The target was the PDZ domain of human cytohesin-interacting protein.

Target sequence: LVTVEKQDNETFGFEIQSYRPQNQNACSSEMFTLICKIQEDSPAHCAGLQAGDVLANINGVSTEGFTYKQVVDLIRSSGNLLTIETLNGT

Starting antibody Fv, with heavy (HC) and light (LC) chains each numbered sequentially: VH: EVQLVQSGAEVKKPGSSVKVSCKASGGTFDYSVISWVRQAPGQGLEWMGGILPILGITNYAQKFQGRVTITADESTSTAYMELSSLRSEDTAVYYCARQKQINSPIDIWGQGTLVTVSS VL: NFMLTQPHSVSESPGKTVTISCTRSSGSIGKNYVYWYQQRPGSAPTTVIYRNSKRPSGVPDRFSGSIDSSSNSASLTISGLKTEDEADYYCQSRGLEPLALVFGGGTKLTVL

Here is the predicted structure of the unmutated complex.
Amino acid sequence: LVTVEKQDNETFGFEIQSYRPQNQNACSSEMFTLICKIQEDSPAHCAGLQAGDVLANINGVSTEGFTYKQVVDLIRSSGNLLTIETLNGT
Amino acid sequence: EVQLVQSGAEVKKPGSSVKVSCKASGGTFDYSVISWVRQAPGQGLEWMGGILPILGITNYAQKFQGRVTITADESTSTAYMELSSLRSEDTAVYYCARQKQINSPIDIWGQGTLVTVSS
Amino acid sequence: NFMLTQPHSVSESPGKTVTISCTRSSGSIGKNYVYWYQQRPGSAPTTVIYRNSKRPSGVPDRFSGSIDSSSNSASLTISGLKTEDEADYYCQSRGLEPLALVFGGGTKLTVL
């Protein structure tokens, strides 16, 4: 688990992308969310998030099968505090 | 100014259902968490369930699972709680409560809706 | 989920200090933030402490909150008690399931 906390006037400092495997059913259980970029010295960087990390859970809510917009909306609903469960890219 | 305004008091018979509304005026609705919390006479606060409207995610306390349904209508900024198979023990004041975000304090409570279940 | 246990009632004289405890039954009290609410008779609750120890605007600084890992509890402390502080007080923490809230059983504070 990784906790990322930011101030009101800053960003968490990470970017995400969604991926749906080509040979799979398009239902929600097949989408996953990757961190594709970490801004140096950002709250995300200082908390230990790394590009390539899979975001499995944010604030107790599973992100499996979420679209990009749904993950962004979840992050927006979380305010200044994210408790993130990550998985290795292995 | 942000307010939560609830529908009026109701008197119900055992075995019936009640649906209480909670309208948010001003402020954010979609990205907030709306919880329903009840308080029986002389008793403490009891969480029933909640909704995150932007994602349509709901969860319910195990005690109410199968009897409670919480919904939201983003276009009217209104949340609803429906409790079925009413019993006399369901007599309580029902509050809606808002957290501005997940993990925020409840910052706004509705005025409460008295539901009385009697034969 | 876990339970939050509060004393049923506490009382103290005006000008004195009272502490209301909130003990978590399983898991660490520090795992999730603790919030405190004041409820006067006939009214909806209002927040007096958030994120363990912070006060919302308008809440007097005589209200304070703390965490004690050794007893696995949170505490609301009210110093300089006033008769207006007579109310029910609830602690609350986030539950283990999404969106879940866990409330303590409530404490009636009487100011004699």

All complexes described here were modelled, and the binding outcomes are predictions drawn from them rather than measurements.

## Trial 1: HC I54K

The mutation HC I54K gave a predicted loss, and the starting design remained the baseline. HC Ile54, in CDR-H2, had rested against target Asp73. A lysine beside an aspartate might suggest a salt bridge, but the mutant could not be placed on the target with confidence. The compact isoleucine may have offered a better fit than a long, flexible side chain whose charge is costly to remove from water.

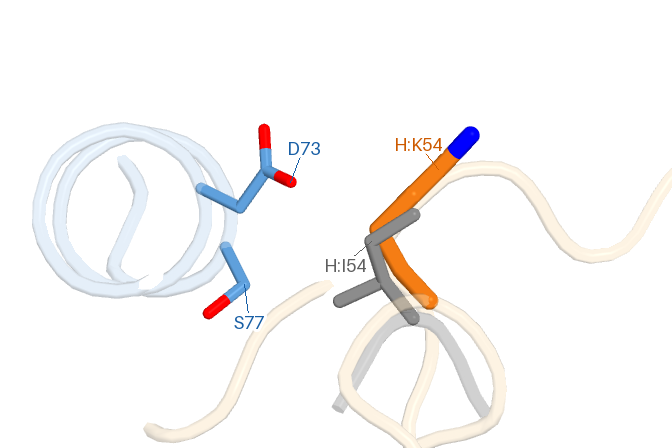
HC I54K near target Asp73 and Ser77, with the old side chain in gray, the new one in orange and the target's residues in blue. In every panel, a dashed line is a polar contact in that particular model; the text counts only contacts that most of the models share.

## Trial 2: LC S53T

With LC S53T, the prediction was a probable loss, so the serine stayed. LC Ser53, in CDR-L2, had made no consistent contact with the target, and the threonine variant had no reliable binding pose. Threonine adds only a methyl group, and the contacts did not explain the result.

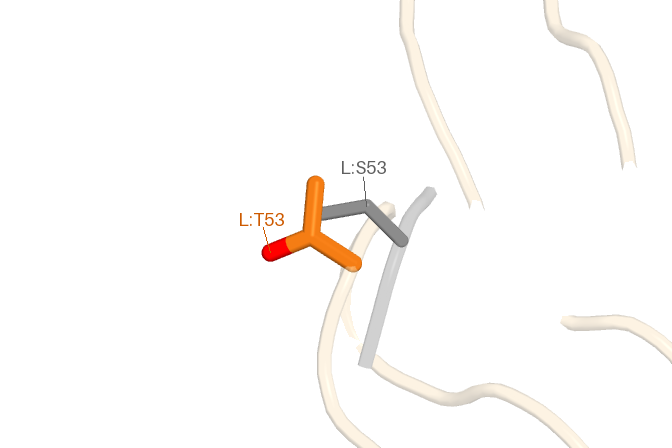
LC S53T, with no target residue close enough to be drawn.

## Trial 3: HC N103I

A predicted loss followed HC N103I, which was discarded. In CDR-H3, HC Asn103 had hydrogen-bonded to target Asn59 and lain against target Leu81. With isoleucine there, the position of the antibody on the target became uncertain. Isoleucine is a natural neighbour for a leucine, but its side chain cannot form hydrogen bonds, so the polar amide was probably the more valuable feature.

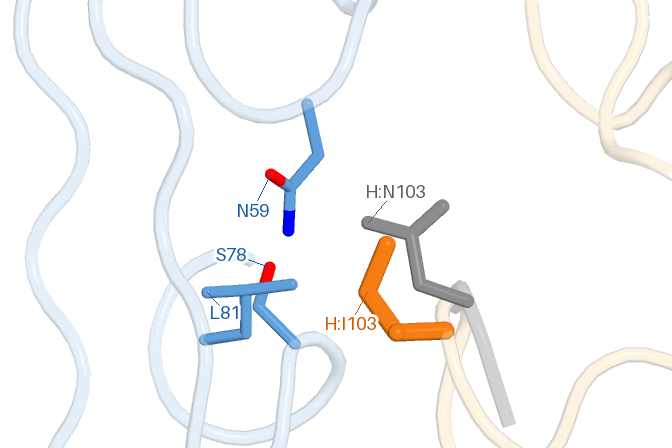
HC N103I beside target Asn59, Ser78 and Leu81.

## Trial 4: HC Q101G/LC P98V

The pair HC Q101G/LC P98V produced a predicted loss and was not kept. HC Gln101, in CDR-H3, had covered target Ser77, Ser78 and Gly79, where a helix runs into a loop, while LC Pro98, in CDR-L3, had met target Gly60. No dependable complex emerged for the mutant. Glycine removes a side chain, and replacing proline frees the backbone, so either mutation could have unsettled its loop. This trial could not separate their effects.

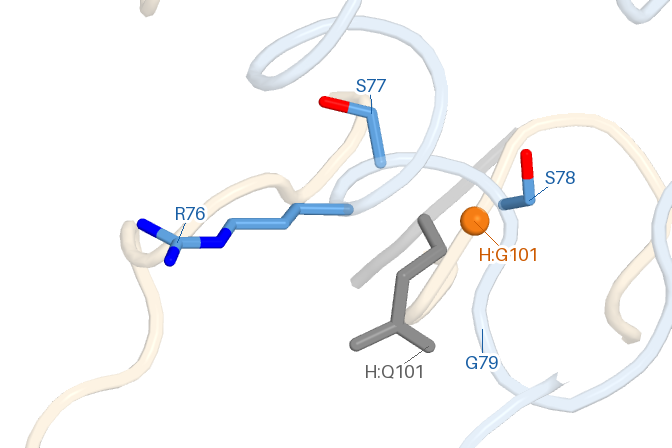
HC Q101G with target Arg76, Ser77, Ser78 and Gly79.

## Trial 5: HC Y31T

HC Y31T led to a predicted loss, leaving the baseline unchanged. HC Tyr31, in CDR-H1, had stretched along the target helix over Asp73, Arg76 and Ser77, and had hydrogen-bonded to that aspartate. The threonine variant found no convincing pose. Threonine retains a hydroxyl, but it likely lacked the reach and broad surface needed to span a helical turn.

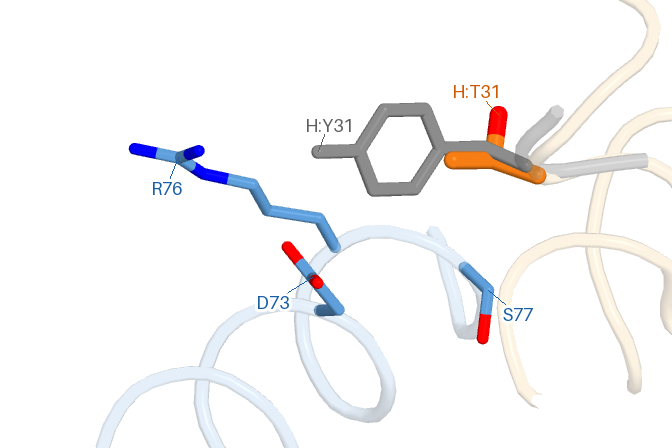
HC Y31T next to target Asp73, Arg76 and Ser77.

## Trial 6: LC N32L

LC N32L brought a large predicted gain and became part of the baseline. LC Asn32, in CDR-L1, had lacked any lasting target contact, and the leucine only grazed Leu81 and Thr83 on a target strand.

The clearer changes were in CDR-H3, which gained hydrogen bonds to the target backbone: HC Gln101 to Arg76, and HC Asn103 to Ser78 and Leu81. A nonpolar side chain beside the strand may have let the antibody settle into a position that favored these bonds. The benefit of a mutation can thus appear well away from the residue itself, even on the other chain.

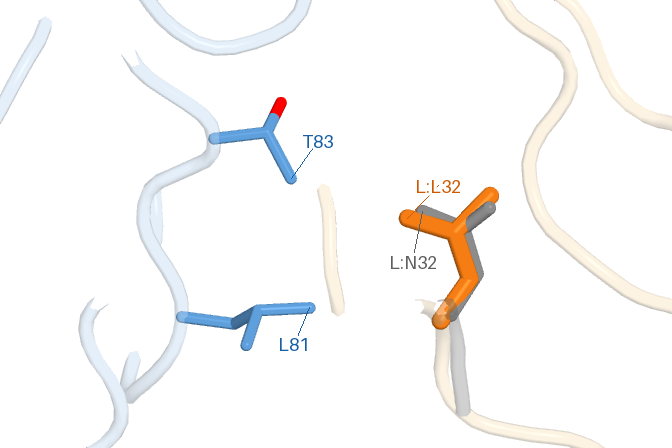
LC N32L near target Leu81 and Thr83, with the old binder laid onto the new pose.

## Trial 7: HC N103V/LC R51K

For HC N103V/LC R51K, the outcome was a predicted loss, and neither mutation was retained. HC Val103 still touched target Leu81 but gave up the asparagine's hydrogen bonds to target Asn59 and to the backbone of target Ser78 and Leu81. In CDR-L2, LC Arg51 had formed a salt bridge with target Asp8 and leaned on target Asn80, whereas lysine merely brushed the latter.

The bond from HC Gln101 to target Arg76 also disappeared, along with some neighbouring packing. Both mutations removed polar interactions, so either or both could have been responsible.

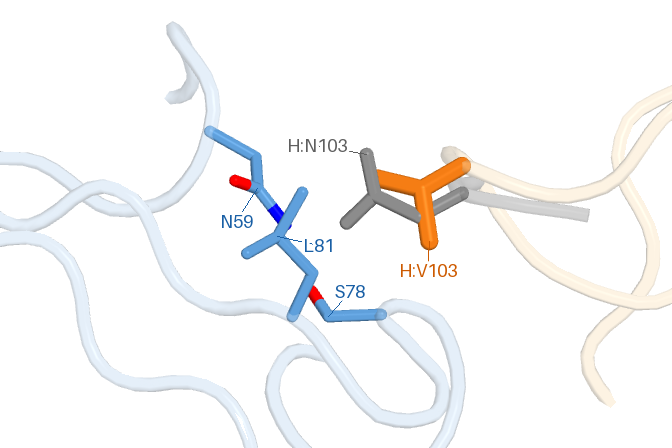
HC N103V with target Asn59, Ser78 and Leu81.

## Trial 8: LC R94N

LC R94N resulted in a predicted loss and was dropped. From CDR-L3, LC Arg94 had hydrogen-bonded to target Asn59 and Thr83. Asparagine, although also polar, made no stable contact, presumably because it was too short. CDR-H3 lost contacts too, including the packing of HC Ile102 against target Asn59 and the bond from HC Asn103 to target Ser78. The arginine may therefore have helped seat the neighbouring loop.

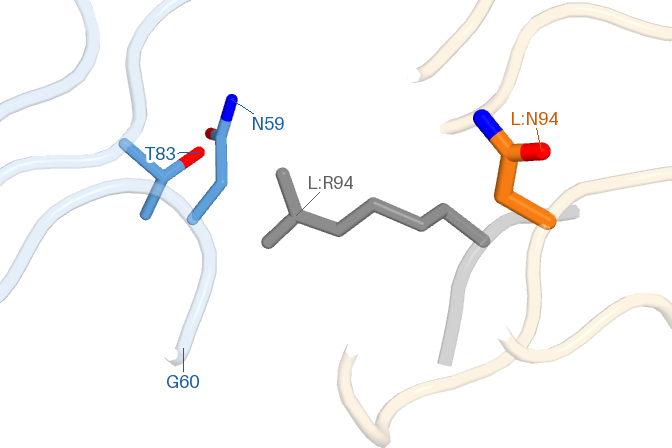
LC R94N near target Asn59, Gly60 and Thr83.

## Trial 9: HC I102L

HC I102L gave a predicted loss, though with some doubt, and isoleucine was retained. Both versions of this CDR-H3 residue sat against target Asn59 and formed a backbone-to-backbone hydrogen bond with target Ser77. The visible difference was next door, where HC Gln101 lost its contact with target Ser78. Isoleucine branches closer to the backbone than leucine and may have held the loop in a more suitable shape.

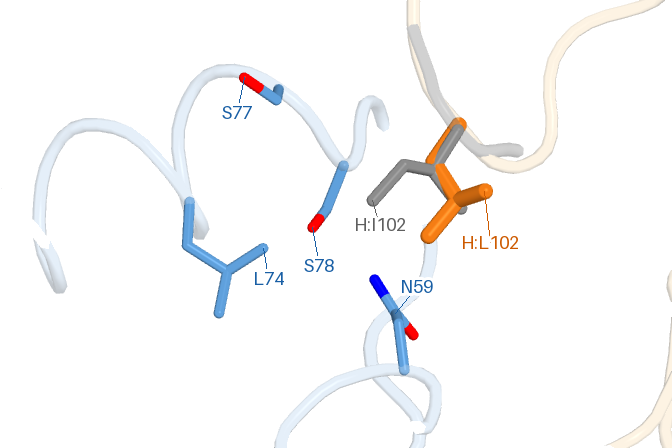
HC I102L among target Asn59, Leu74, Ser77 and Ser78.

## Trial 10: HC Q101G

Tried alone, HC Q101G produced a predicted loss and was set aside. Glutamine had bonded to the backbone of target Arg76 and covered target Ser77 through Gly79, while glycine made only glancing contact with that stretch. HC Tyr31 gained a hydrogen bond to target Asp73 but lost its packing against target Ser77, and LC Pro98 parted from target Gly60. The end of the target helix appeared to need a substantial side chain over it.

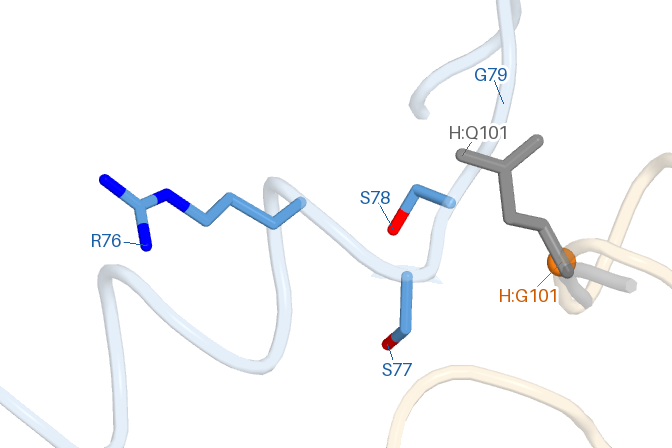
HC Q101G beside target Arg76, Ser77, Ser78 and Gly79.

## Trial 11: HC Q101Y/LC P98A

A predicted gain came from HC Q101Y/LC P98A, and both mutations joined LC N32L in the baseline. HC Tyr101 covered target Ser77, Ser78 and Gly79 as glutamine had, but without the hydrogen bond to target Arg76. LC Ala98 kept the proline's contact with target Val61 and lost the one with target Gly60.

The design improved even though the bond from HC Asn103 to target Ser78 and the salt bridge from LC Arg51 to target Asp8 also vanished. A flat aromatic ring may suit the exposed backbone around small serine and glycine residues. However, the contacts alone did not explain the gain, and neither mutation was tested separately.

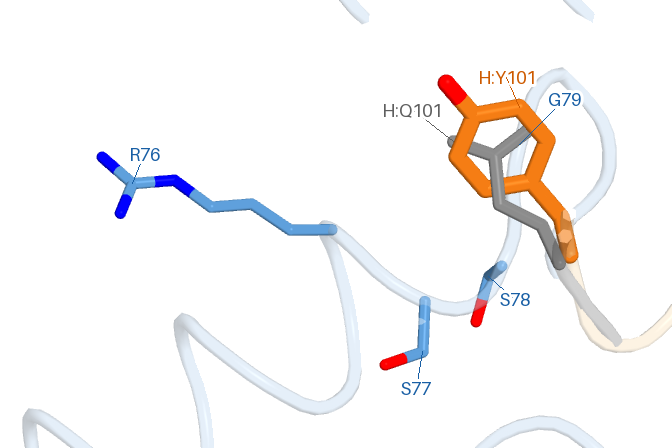
HC Q101Y with target Arg76, Ser77, Ser78 and Gly79.

## Trial 12: HC I57M

The result of HC I57M was a predicted loss, so the baseline stood. HC Ile57, in CDR-H2, had pressed against target Phe66. Methionine met target Val61 instead, and nearby HC Leu55 lost contact with target Asp73. Both side chains are hydrophobic, which suggested that shape mattered: the branched isoleucine may have fitted against the aromatic ring better than a flexible, unbranched chain could.

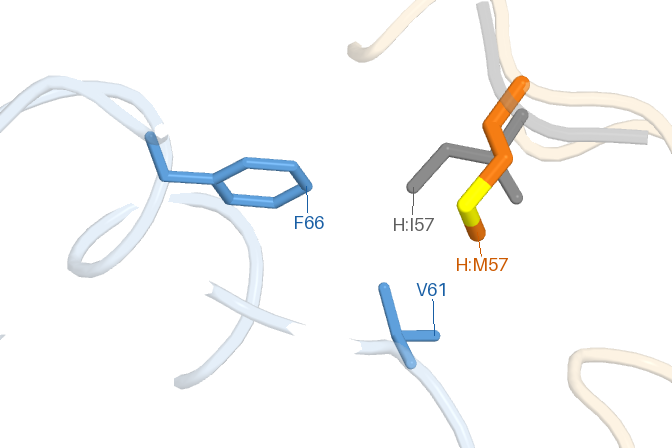
HC I57M near target Val61 and Phe66.

## Trial 13: LC K31I

LC K31I yielded a predicted gain and was carried forward. LC Lys31, in CDR-L1, had had no regular partner on the target, whereas isoleucine rested against Thr3 on a target strand. Threonine's methyl group offers a small nonpolar surface, which plausibly suited isoleucine better than a mobile, charged lysine.

Elsewhere, HC Ile57 added a contact with target Val61, and the salt bridge between LC Arg51 and target Asp8 returned. HC Asn103 regained its bond to the backbone of target Ser78 while losing the one to target Asn59. These wider adjustments may have contributed as well.

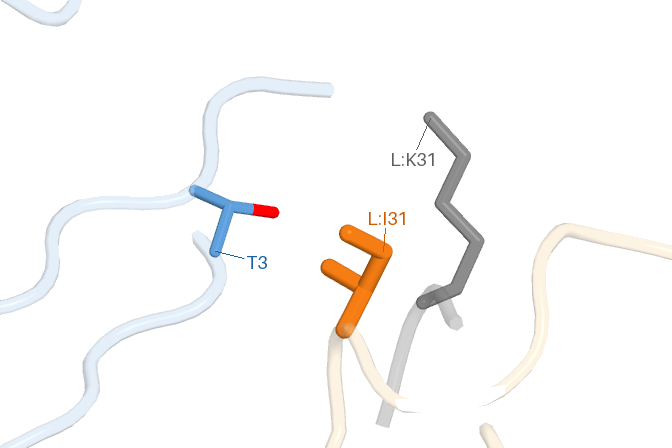
LC K31I beside target Thr3.

## Trial 14: LC E97L

Predicted binding was essentially unchanged by LC E97L, which was not adopted. At this CDR-L3 position, glutamate and leucine alike only skimmed target Gly60. HC Asn103 recovered its hydrogen bond to target Asn59 without evident benefit. With so little target surface within reach, a hydrophobic side chain probably had almost nothing to bury.

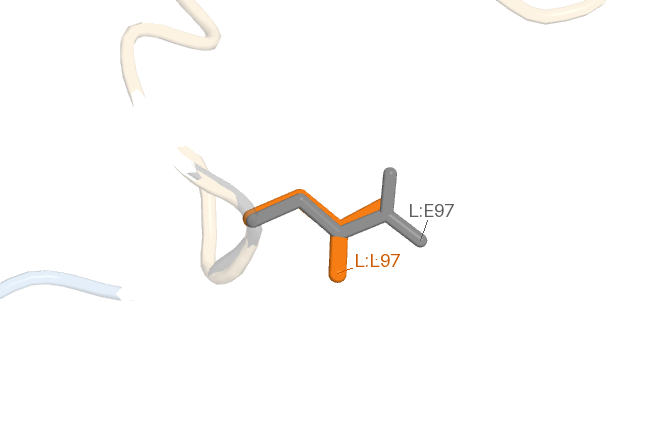
LC E97L, with no target residue near enough to be shown.

## Trial 15: LC L96S

LC L96S was predicted to be about neutral, and the baseline kept its leucine. Both residues, also in CDR-L3, made only marginal contact with target Gly60. HC Asn103 bonded to target Asn59 and LC Leu32 settled against target Leu81, while packing was lost between LC Arg94 and target Thr83 and between LC Ala98 and target Val61. These shifts may have cancelled out, and the position itself seemed peripheral.

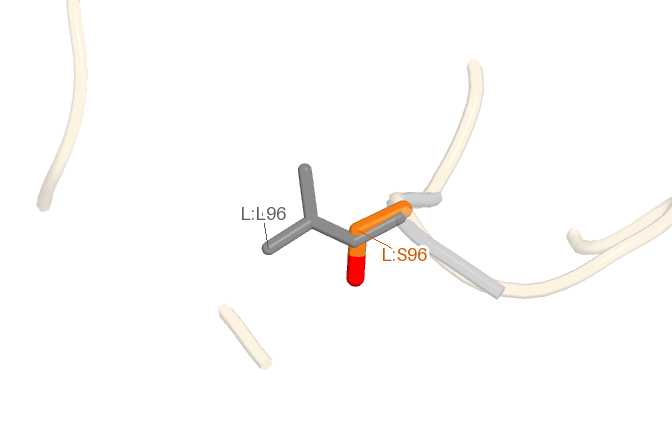
LC L96S, with no target residue within drawing distance.

## Trial 16: LC Y33V

LC Y33V caused a predicted loss and was rejected. LC Tyr33, in CDR-L1, had lain across the target's strand residues Glu5 and Leu81 and hydrogen-bonded to the glutamate. Valine kept only the leucine contact. LC Arg51 also lost its hold on target Asp8 and Asn80, and HC Asn103 traded its bond to target Ser78 for one to target Asn59.

New contacts from LC Ile31 to target Leu1 and Thr3 did not make up the difference. Tyrosine's combination of a ring and a distant hydroxyl likely suited this patch, where a nonpolar residue lay beside an acidic one.

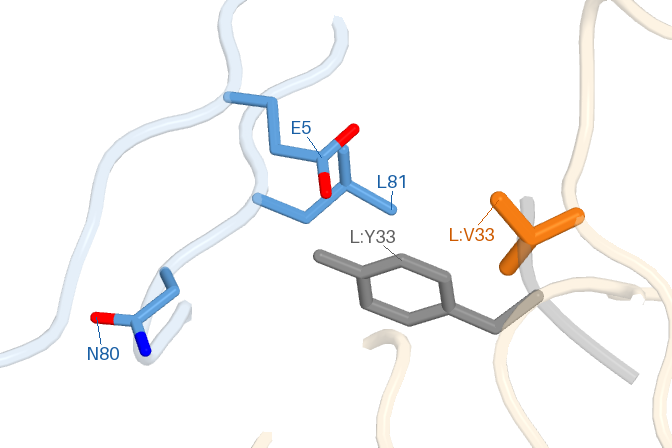
LC Y33V with target Glu5, Asn80 and Leu81.

## The final design

The best design was the baseline established in trial 13, carrying HC Q101Y and LC K31I/N32L/P98A. It showed a large predicted gain over the starting antibody, and its interface was modelled with confidence.

Final sequence: VH: EVQLVQSGAEVKKPGSSVKVSCKASGGTFDYSVISWVRQAPGQGLEWMGGILPILGITNYAQKFQGRVTITADESTSTAYMELSSLRSEDTAVYYCARQKYINSPIDIWGQGTLVTVSS VL: NFMLTQPHSVSESPGKTVTISCTRSSGSIGILYVYWYQQRPGSAPTTVIYRNSKRPSGVPDRFSGSIDSSSNSASLTISGLKTEDEADYYCQSRGLEALALVFGGGTKLTVL

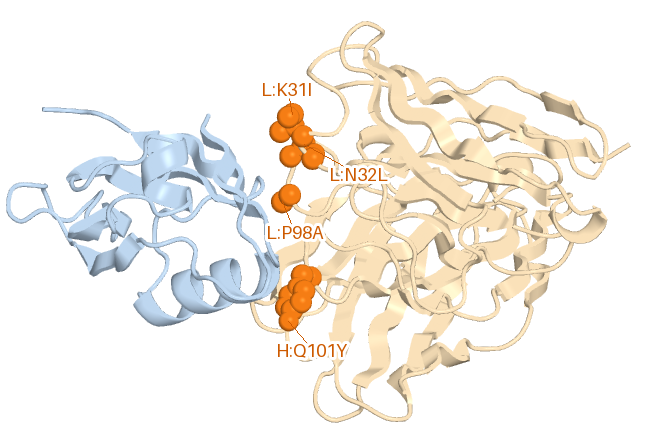
The whole final complex, with the target in pale blue, the binder in pale orange and the side chains that differ from the start as orange spheres.

## What the predictions favored

Along the target helix from Gln70 to Ser78, the predictions favored broad or nonpolar side chains. HC Tyr31 and Tyr101 supplied aromatic surfaces, supported by HC Leu52, Ile54 and Leu55. Isoleucine was preferred to methionine at HC position 57, against target Val61 and Phe66, and probably to leucine at HC position 102, whose backbone bonded to target Ser77.

The target's loops and strands called for polar groups with the proper reach: HC Asn103 for the backbone of Ser78 and Leu81, LC Arg94 for Asn59 and Thr83, and LC Tyr33 for Glu5. LC Arg51 paired with target Asp8, although its contribution was never isolated. Beside these, the clearest predicted gains came from aliphatic residues at LC positions 31 and 32, the first facing target Thr3 and the second near target Leu81 and Thr83. LC positions 96 and 97 were indifferent to the mutations tried, and alanine was accommodated at LC position 98 alongside HC Tyr101.

The predictions argued against shrinking HC Tyr31, LC Tyr33 or LC Arg94, placing glycine at HC position 101 or lysine at HC position 54, and exchanging HC Asn103 for a hydrophobic residue. Added nonpolar character was favored where it replaced an unengaged polar residue near the target's strands and left the bonding side chains in place.